A binder to this site on Enhancer of rudimentary homolog, from Monodopsidaceae, faces a mixed surface of helices and loops. Acidic and basic side chains lie close to hydrophobic ones, so covering the nonpolar patches risks burying a charge without a partner. All structures and binding effects described here are computed, and none is measured.

Target sequence: MASRHTILLVQPTRAASSRTFFDFPTVYEAMDEVVKMYEKQLKQLNPSIPHITYDITHLLRFVDDLVDLSALVFDPRTKQYSPHSKEWVKSKIYENLKQQAGGGR

Starting nanobody (VHH) sequence: QVQLVESGGGLVQPGGSLRLSCVASGFTVRYSIMNWFRQAPGKEREFVAGVMGFSSDPYYADSVKGRFTVSRDDAKNTVYLQMNSLKPEDTGVYYCKRENIIVSSGLWGQGTQVTVSS

The two are predicted to dock like this:
């Protein structure tokens, strides 16, 4: 279960000014936001293609191309946020998408 | 067991409107990219409109922008295509397609006929 307050720390480009953060009540919602970020980029970058589709390899490449991505997940037992790498984020996204492909959340 | 069923097609005069429905069975449309295609006799299927899974952002072929609206109703497990200001060149069989991010093969419906003729 990943129902803990989660902070995404994102740096999309090499510019330090591109750093931002987002917070969510759950890990699941934070992972959904990463996918949403990719979908919005797809729409912006491909306004004239005949149709839009992507698969997991395209999504994971988008995540890899972010200059930095990490998550801080609150642990209520310790009252501290545990840091997690981009690789952890990628694995959680994959897990969530597999559950959704199986017929729902 | 999994399927998509389109409905709402018919015969309409130029300038008229139709709303197509695409009802999914055996899976949830939420978080899937859902695309509409159409095929005129003797032609290849062409993209019409779609809606993103997570962002829910709609997107359109240039030929239908401003006239067609795609939407998704998660509670009814249905995708809609509202077609306004219809033209004879909109005539064809309209199909909905689910794009699955994990399973690379898409799922097609059987199609619904739209005929725009005076």
């Amino acid at each position: 279960m990943a129902s803990r307050h989660t902070i995404l720390l994102v740096q999309p480009t090499r510019a330090a000014s591109s750093r931002t953060f987002f917070d969510f009540p759950t890990v699941y919602e934070a992972m959904d936001e990463v996918v949403k970020m990719y979908e919005k980029q797809l729409k912006q970058l491909n306004p004239s293609i005949p149709h839009i589709t992507y698969d997991i390899t395209h999504l994971l490449r988008f995540v890899d191309d972010l200059v930095d991505l990490s998550a801080l997940v609150f642990d209520p037992r310790t009252k501290q946020y545990s840091p997690h790498s981009k690789e952890w984020v990628k694995s959680k996204i994959y897990e969530n998408l597999k559950q959704q492909a199986g017929g729902g959340r | 067991q999994v399927q998509l069923v389109e409905s709402g097609g018919g015969l309409v005069q130029p300038g008229g409107s139709l709303r197509l429905s695409c009802v999914a069975s055996g899976f949830t449309v939420r978080y899937s990219i859902m695309n509409w295609f159409r095929q005129a006799p003797g032609k290849e299927r062409e993209f019409v409109a779609g809606v993103m899974g997570f962002s829910s952002d709609p997107y359109y072929a240039d030929s239908v922008k401003g006239r067609f609206t795609v939407s998704r109703d998660d509670a009814k497990n249905t995708v809609y295509l509202q077609m306004n200001s219809l033209k004879p060149e909109d005539t064809g069989v309209y199909y909905c397609k689910r794009e699955n991010i994990i399973v690379s093969s898409g799922l097609w419906g059987q199609g619904t006929q739209v005929t725009v003729s005076s």

Numbering is sequential along each chain, not by an antibody scheme. Each design edits the reference, the best nanobody so far, and its edits carry forward only if it replaces that reference.

## Design 1

T28->N is predicted to be harmless, scoring about level with the reference, which stays in place. Neither threonine nor asparagine makes a lasting target contact from this CDR1 position.

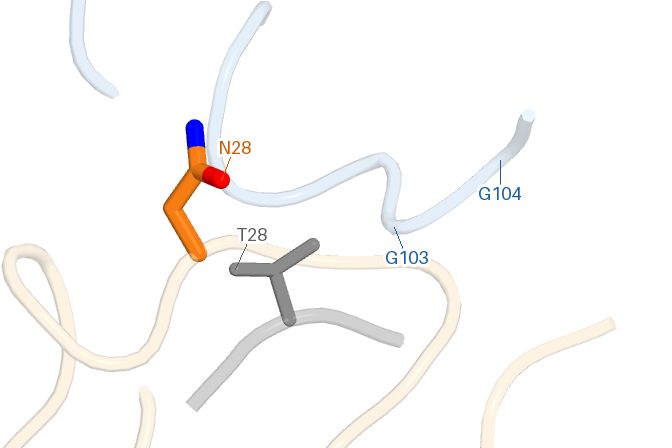
T28->N near target G103 and G104, with the old side chain gray, the new one orange and target residues blue. Throughout, dashed lines are the polar contacts of just the one model drawn; a bond that most other predictions lack is treated as absent in the text.

## Design 2

With S56->A and I101->D, the modelled interaction gets much weaker, and the nanobody cannot be placed reliably. In the reference, CDR2's S56 only grazes target E39, whereas CDR3's I101 lies against target Y54, D55, I56 and L97. Aspartate there would bring a charge beside hydrophobic groups and another acid, a likely but unisolated cause.

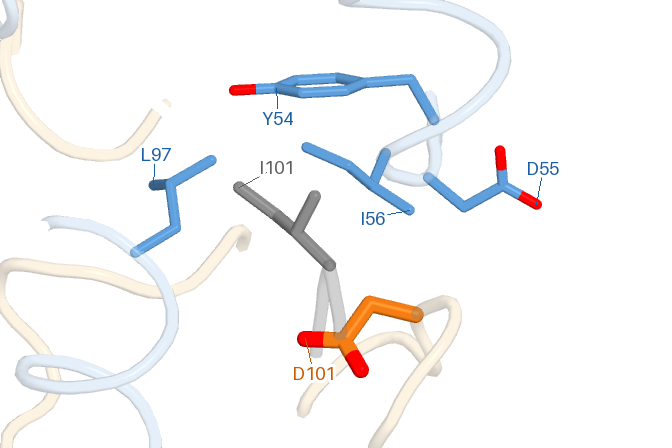
I101->D laid onto the reference pose, with target Y54, D55, I56 and L97.

## Design 3

Y31->F, G53->A, F54->L and N100->A together score far below the reference, leaving the pose uncertain. Binder Y31 had rested on target Q100, and F54 on target D32, V35, K36, E39 and L97; the other two positions made only glancing contacts. No single edit can be blamed.

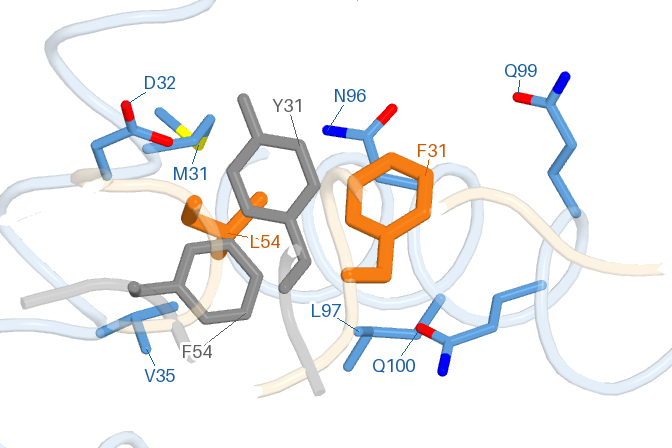
F54->L and Y31->F, with target D32, V35, L97 and Q100.

## Design 4

Y31->S, G53->K, Y59->F and I102->T are expected to hurt greatly, and no dependable pose emerges. Phenylalanine lacks the hydroxyl with which binder Y59 probably bonds to the backbone of target I52. Threonine puts a polar group where I102 met target I56, Y94, L97 and A101. Either could contribute, as could the other edits.

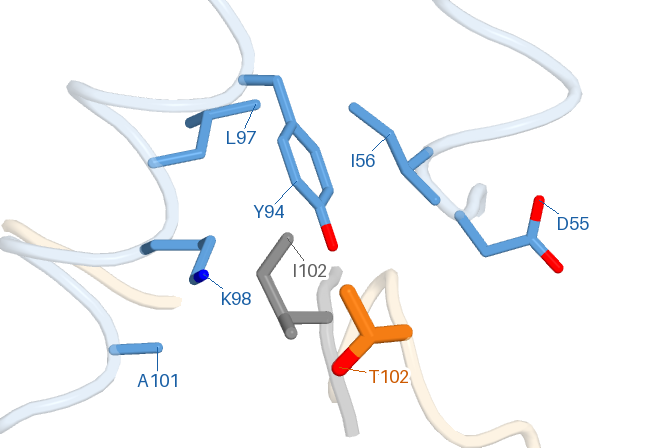
I102->T laid onto the reference pose, with target I56, Y94, L97 and A101.

## Design 5

The pairing of I33->A and S55->R is far inferior by the score, with no trustworthy placement. Alanine offers less surface than binder I33 presented to target T53 and Y54. Arginine replaces a small hydrogen-bond partner of target E39 with a long cation, which may crowd or repel target K40.

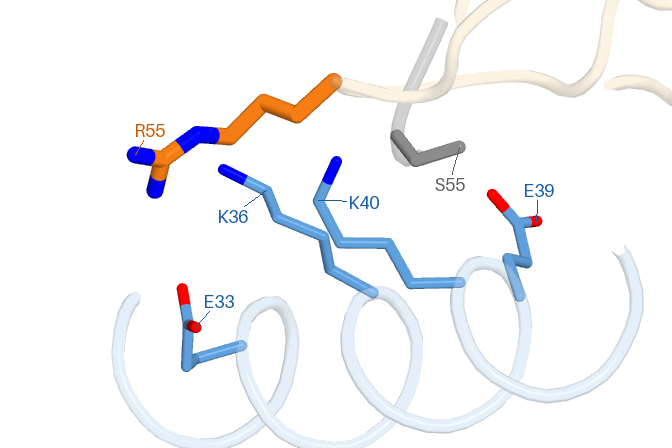
S55->R laid onto the reference pose, with target K36, E39 and K40.

## Design 6

Combining Y31->F, G53->S, F54->L and E99->D is predicted to be very harmful, and the binding geometry is unresolved. Aspartate shortens the CDR3 side chain that reached target T53. Y31->F and F54->L recur from design 3, but again neither is tested alone.

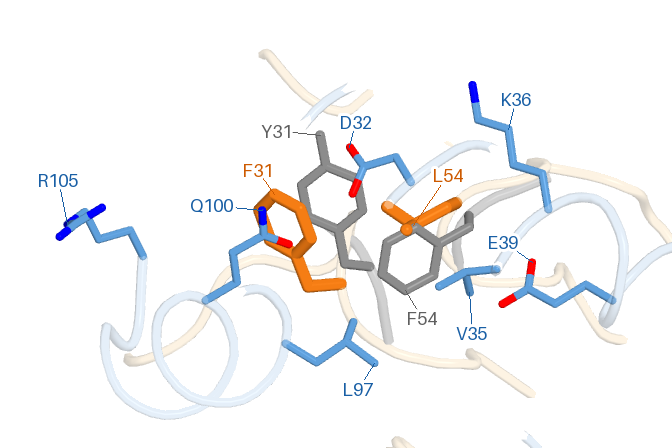
F54->L and Y31->F, with target D32, K36, E39 and Q100.

## Design 7

I102->V alone makes the modelled interaction weaker. The pose becomes unreliable, suggesting that, in this reference, the extra carbon of isoleucine helps seat CDR3 against target I56, Y94, L97 and A101.

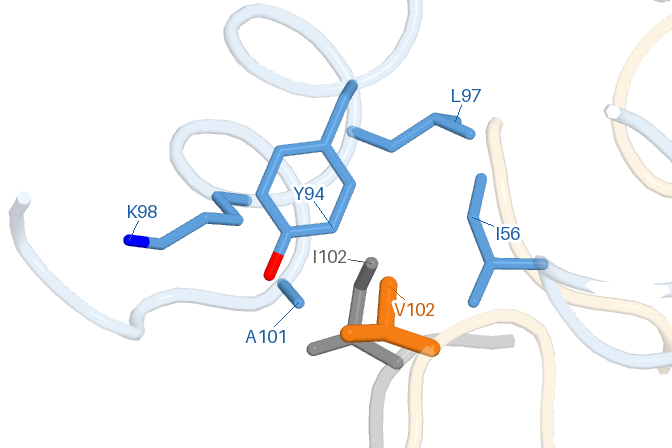
I102->V, with target I56, Y94, L97 and A101.

## Design 8

Y59->R scores far below the reference and yields no convincing complex. The CDR2 tyrosine lay against target H51 and I52 and hydrogen-bonded to the latter's backbone. A flexible, charged arginine is probably a poor substitute for a ring against this loop.

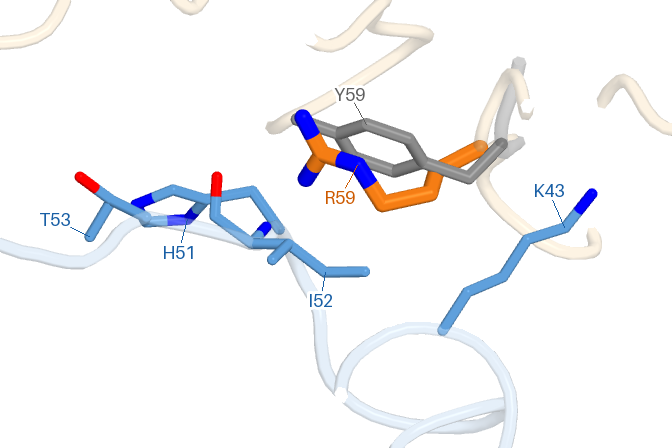
Y59->R laid onto the reference pose, with target K43, H51 and I52.

## Design 9

M52->Y, G53->Y, F54->K and S55->K are expected to hurt severely, and the nanobody finds no settled position. This CDR2 stretch had fitted around target E39, with M52 also reaching target L42 and I52. Added rings may crowd it, while the lysines would approach target K36 and K40.

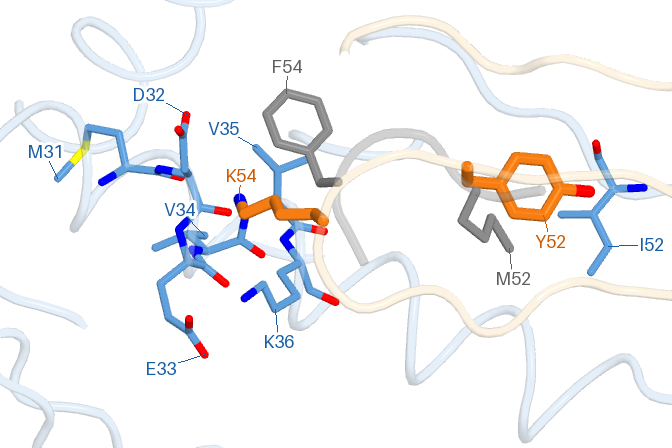
F54->K and M52->Y laid onto the reference pose, with target D32, V35, K36 and I52.

## Design 10

G53->S, F54->L, P58->T and I102->V together score above the reference and replace it. Binder S53 now hydrogen-bonds to target E39. L54 keeps the backbone bond to E39 but no longer reaches target L97, T58 keeps the backbone bond to target K43, and V102 sits against target L97 and K98.

Elsewhere, binder T28 gains a bond to target Q100 and binder R98 one to the backbone of target A101, while M52 leaves target L42. Three of these edits appeared in lower-scoring designs, so context evidently matters; P58->T is new but not isolated.

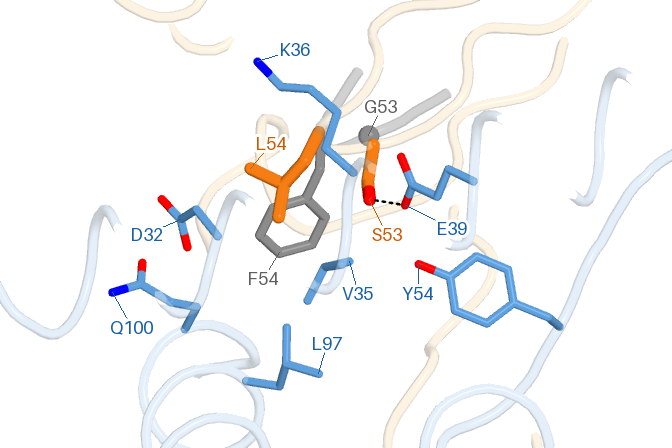
F54->L and G53->S, with target D32, V35, K36 and E39.

## Design 11

With T28->N and S56->G, the modelled interaction gets stronger, and both edits carry forward. Binder N28 bonds to target Q100 as threonine did, including backbone to backbone, and G56, like serine, makes no lasting contact. Binder F27, M52 and S55 gain packing against target A101, Y54 and E39, respectively. A small loop adjustment may be responsible, though neither edit can take sole credit.

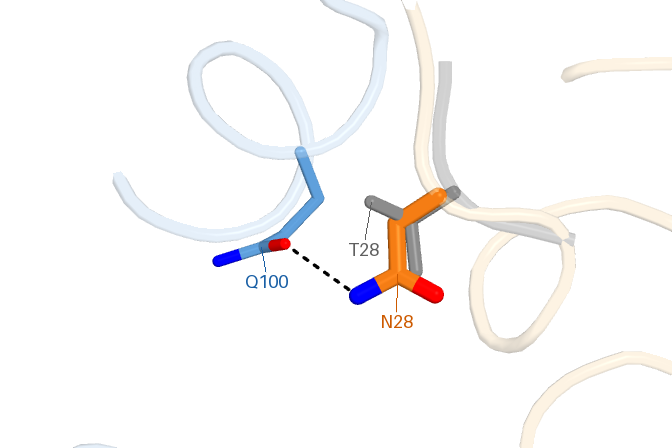
T28->N, with target Q100.

## Design 12

S104->G is predicted to be strongly harmful. Neither residue holds a target contact, yet binder R98 loses its bond to target A101, E99 its bond to target H51, and I101 its contact with target L97. Glycine plausibly loosens CDR3.

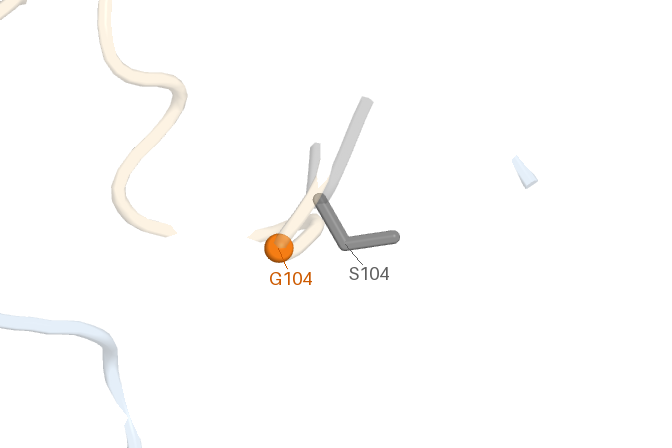
S104->G, with no target residue close enough to draw.

## Design 13

G106->T is superior by the score and becomes the reference. This CDR3 position has no persistent target contact before or after, so contacts do not explain the gain. Threonine may restrict the loop's motion.

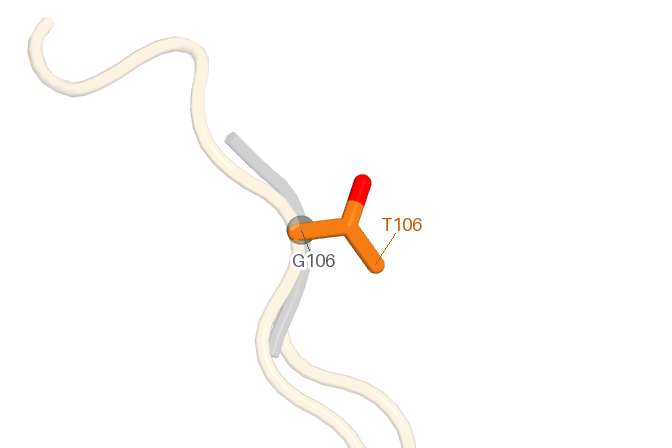
G106->T, with no target residue close enough to draw.

## Design 14

R30->M, S53->L, S55->D and N100->A make the modelled interaction far weaker, with no credible pose. Methionine cannot keep binder R30's salt bridge to target D32, and leucine cannot supply S53's hydroxyl to target E39. The new aspartate would also face E39 with like charge. Their shares cannot be separated.

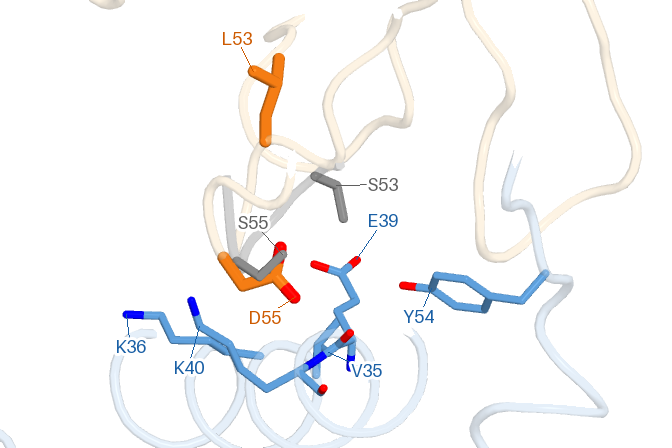
S55->D and S53->L laid onto the reference pose, with target K36, E39 and K40.

## Design 15

S53->M is inferior by the score. The hydrogen bond to target E39 disappears and the pose shifts: binder Y31 gains contacts with target Y28 and L97, but I33, N35 and F47 lose contacts with target T53 or H51. A small hydroxyl appears to suit this spot better than a long nonpolar chain.

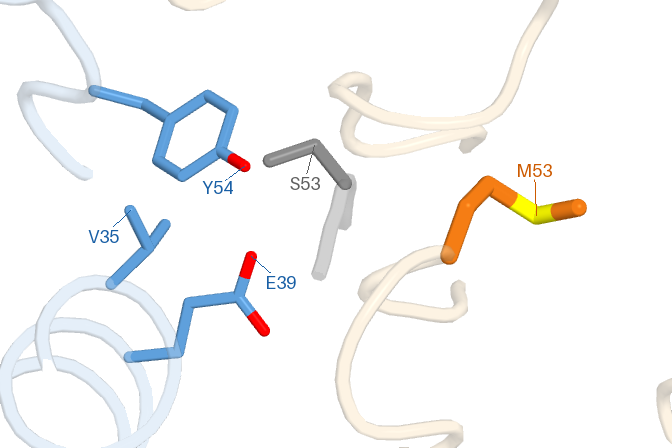
S53->M, with target V35, E39 and Y54.

## Design 16

N28->A, D57->E, Y59->P and R98->Y collectively score far below the reference. The binder loses bonds from position 28 to target Q100 and from position 98 to target A101. Its E57 keeps the charge but not the salt bridge to target K40, and P59 only skims the loop that tyrosine covered. Several anchors go at once, obscuring which matters most.

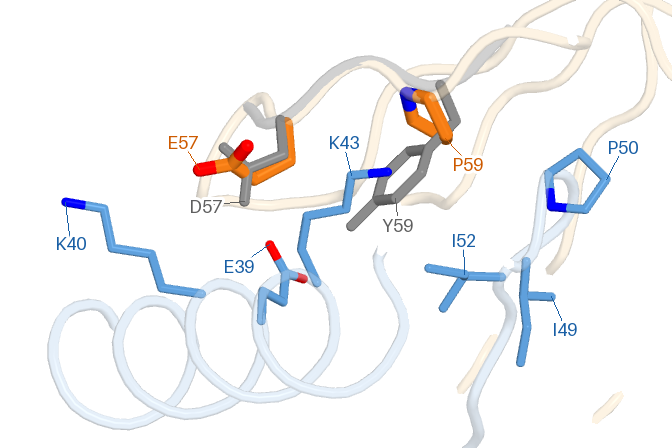
Y59->P and D57->E, with target K40, K43, P50 and I52.

## Design 17

F27->W with I101->F is expected to hurt considerably. Binder W27 still meets target A101. F101 retains its backbone bond to target I56 and contacts with Y54 and L97, but loses packing against target D55 and I56. The rigid ring may fit less well than a branched chain, although tryptophan could contribute.

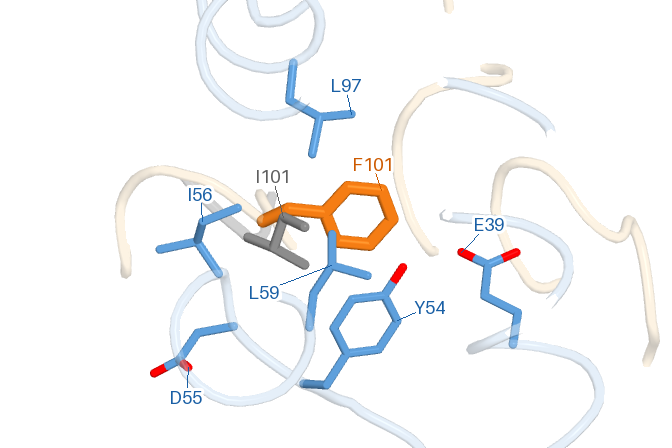
I101->F, with target Y54, D55, I56 and L97.

## Design 18

N28->T, Y31->F, S53->A and N100->A prove far inferior by the score. Binder T28 now only brushes target Q100, F31 lacks tyrosine's bond to target D32, and A53 holds target E39 through its backbone alone. Binder D57's salt bridge and the bonds to target H51 also vanish. Threonine bonded to Q100 in design 10, so the losses probably reflect the combination.

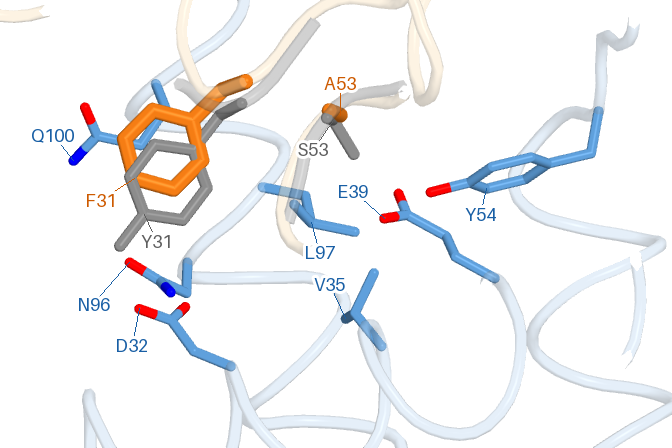
Y31->F and S53->A, with target D32, E39 and Q100.

## What the predictions favor

Design 13 is the best overall, scoring far above the start with a confidently predicted interface. It carries T28->N, G53->S, F54->L, S56->G, P58->T, I102->V and G106->T.

Final sequence: QVQLVESGGGLVQPGGSLRLSCVASGFNVRYSIMNWFRQAPGKEREFVAGVMSLSGDTYYADSVKGRFTVSRDDAKNTVYLQMNSLKPEDTGVYYCKRENIVVSSTLWGQGTQVTVSS

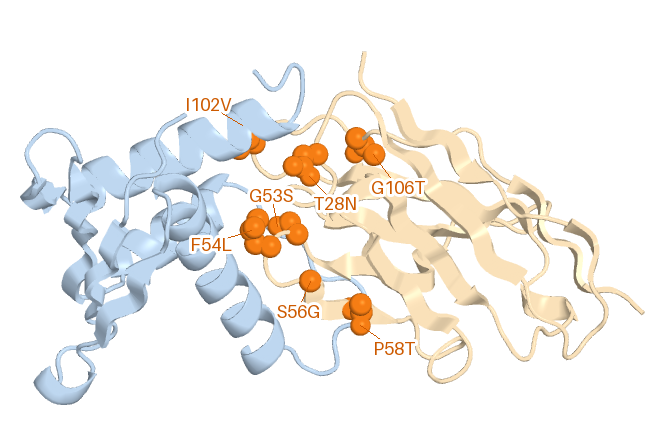
The final complex, with the target pale blue, the binder pale orange and side chains that differ from the start as orange spheres.

The predictions favor small hydroxyl side chains at binder positions 53 and 55, around target E39, flanked by charge pairs: binder R30 with target D32, and binder D57 with target K40. Binder N28, Y31 and R98 add hydrogen bonds to target Q100, D32 and A101, respectively. The target loop from P50 to Y54 is covered by binder I33, M52 and the rings of F37, F47 and Y59, with N35 and E99 as polar partners. Branched aliphatic residues at binder 101 and 102 suit the patch around target L97.

Single edits argue against methionine at binder 53, arginine at 59 and glycine at 104, and for threonine at 106. Combined edits suggest, less firmly, avoiding charge or a ring at 101, charge at 55, and loss of the Y31 hydroxyl. Valine at 102 appears in the best design yet scores lower alone, so each preference needs checking in its sequence context.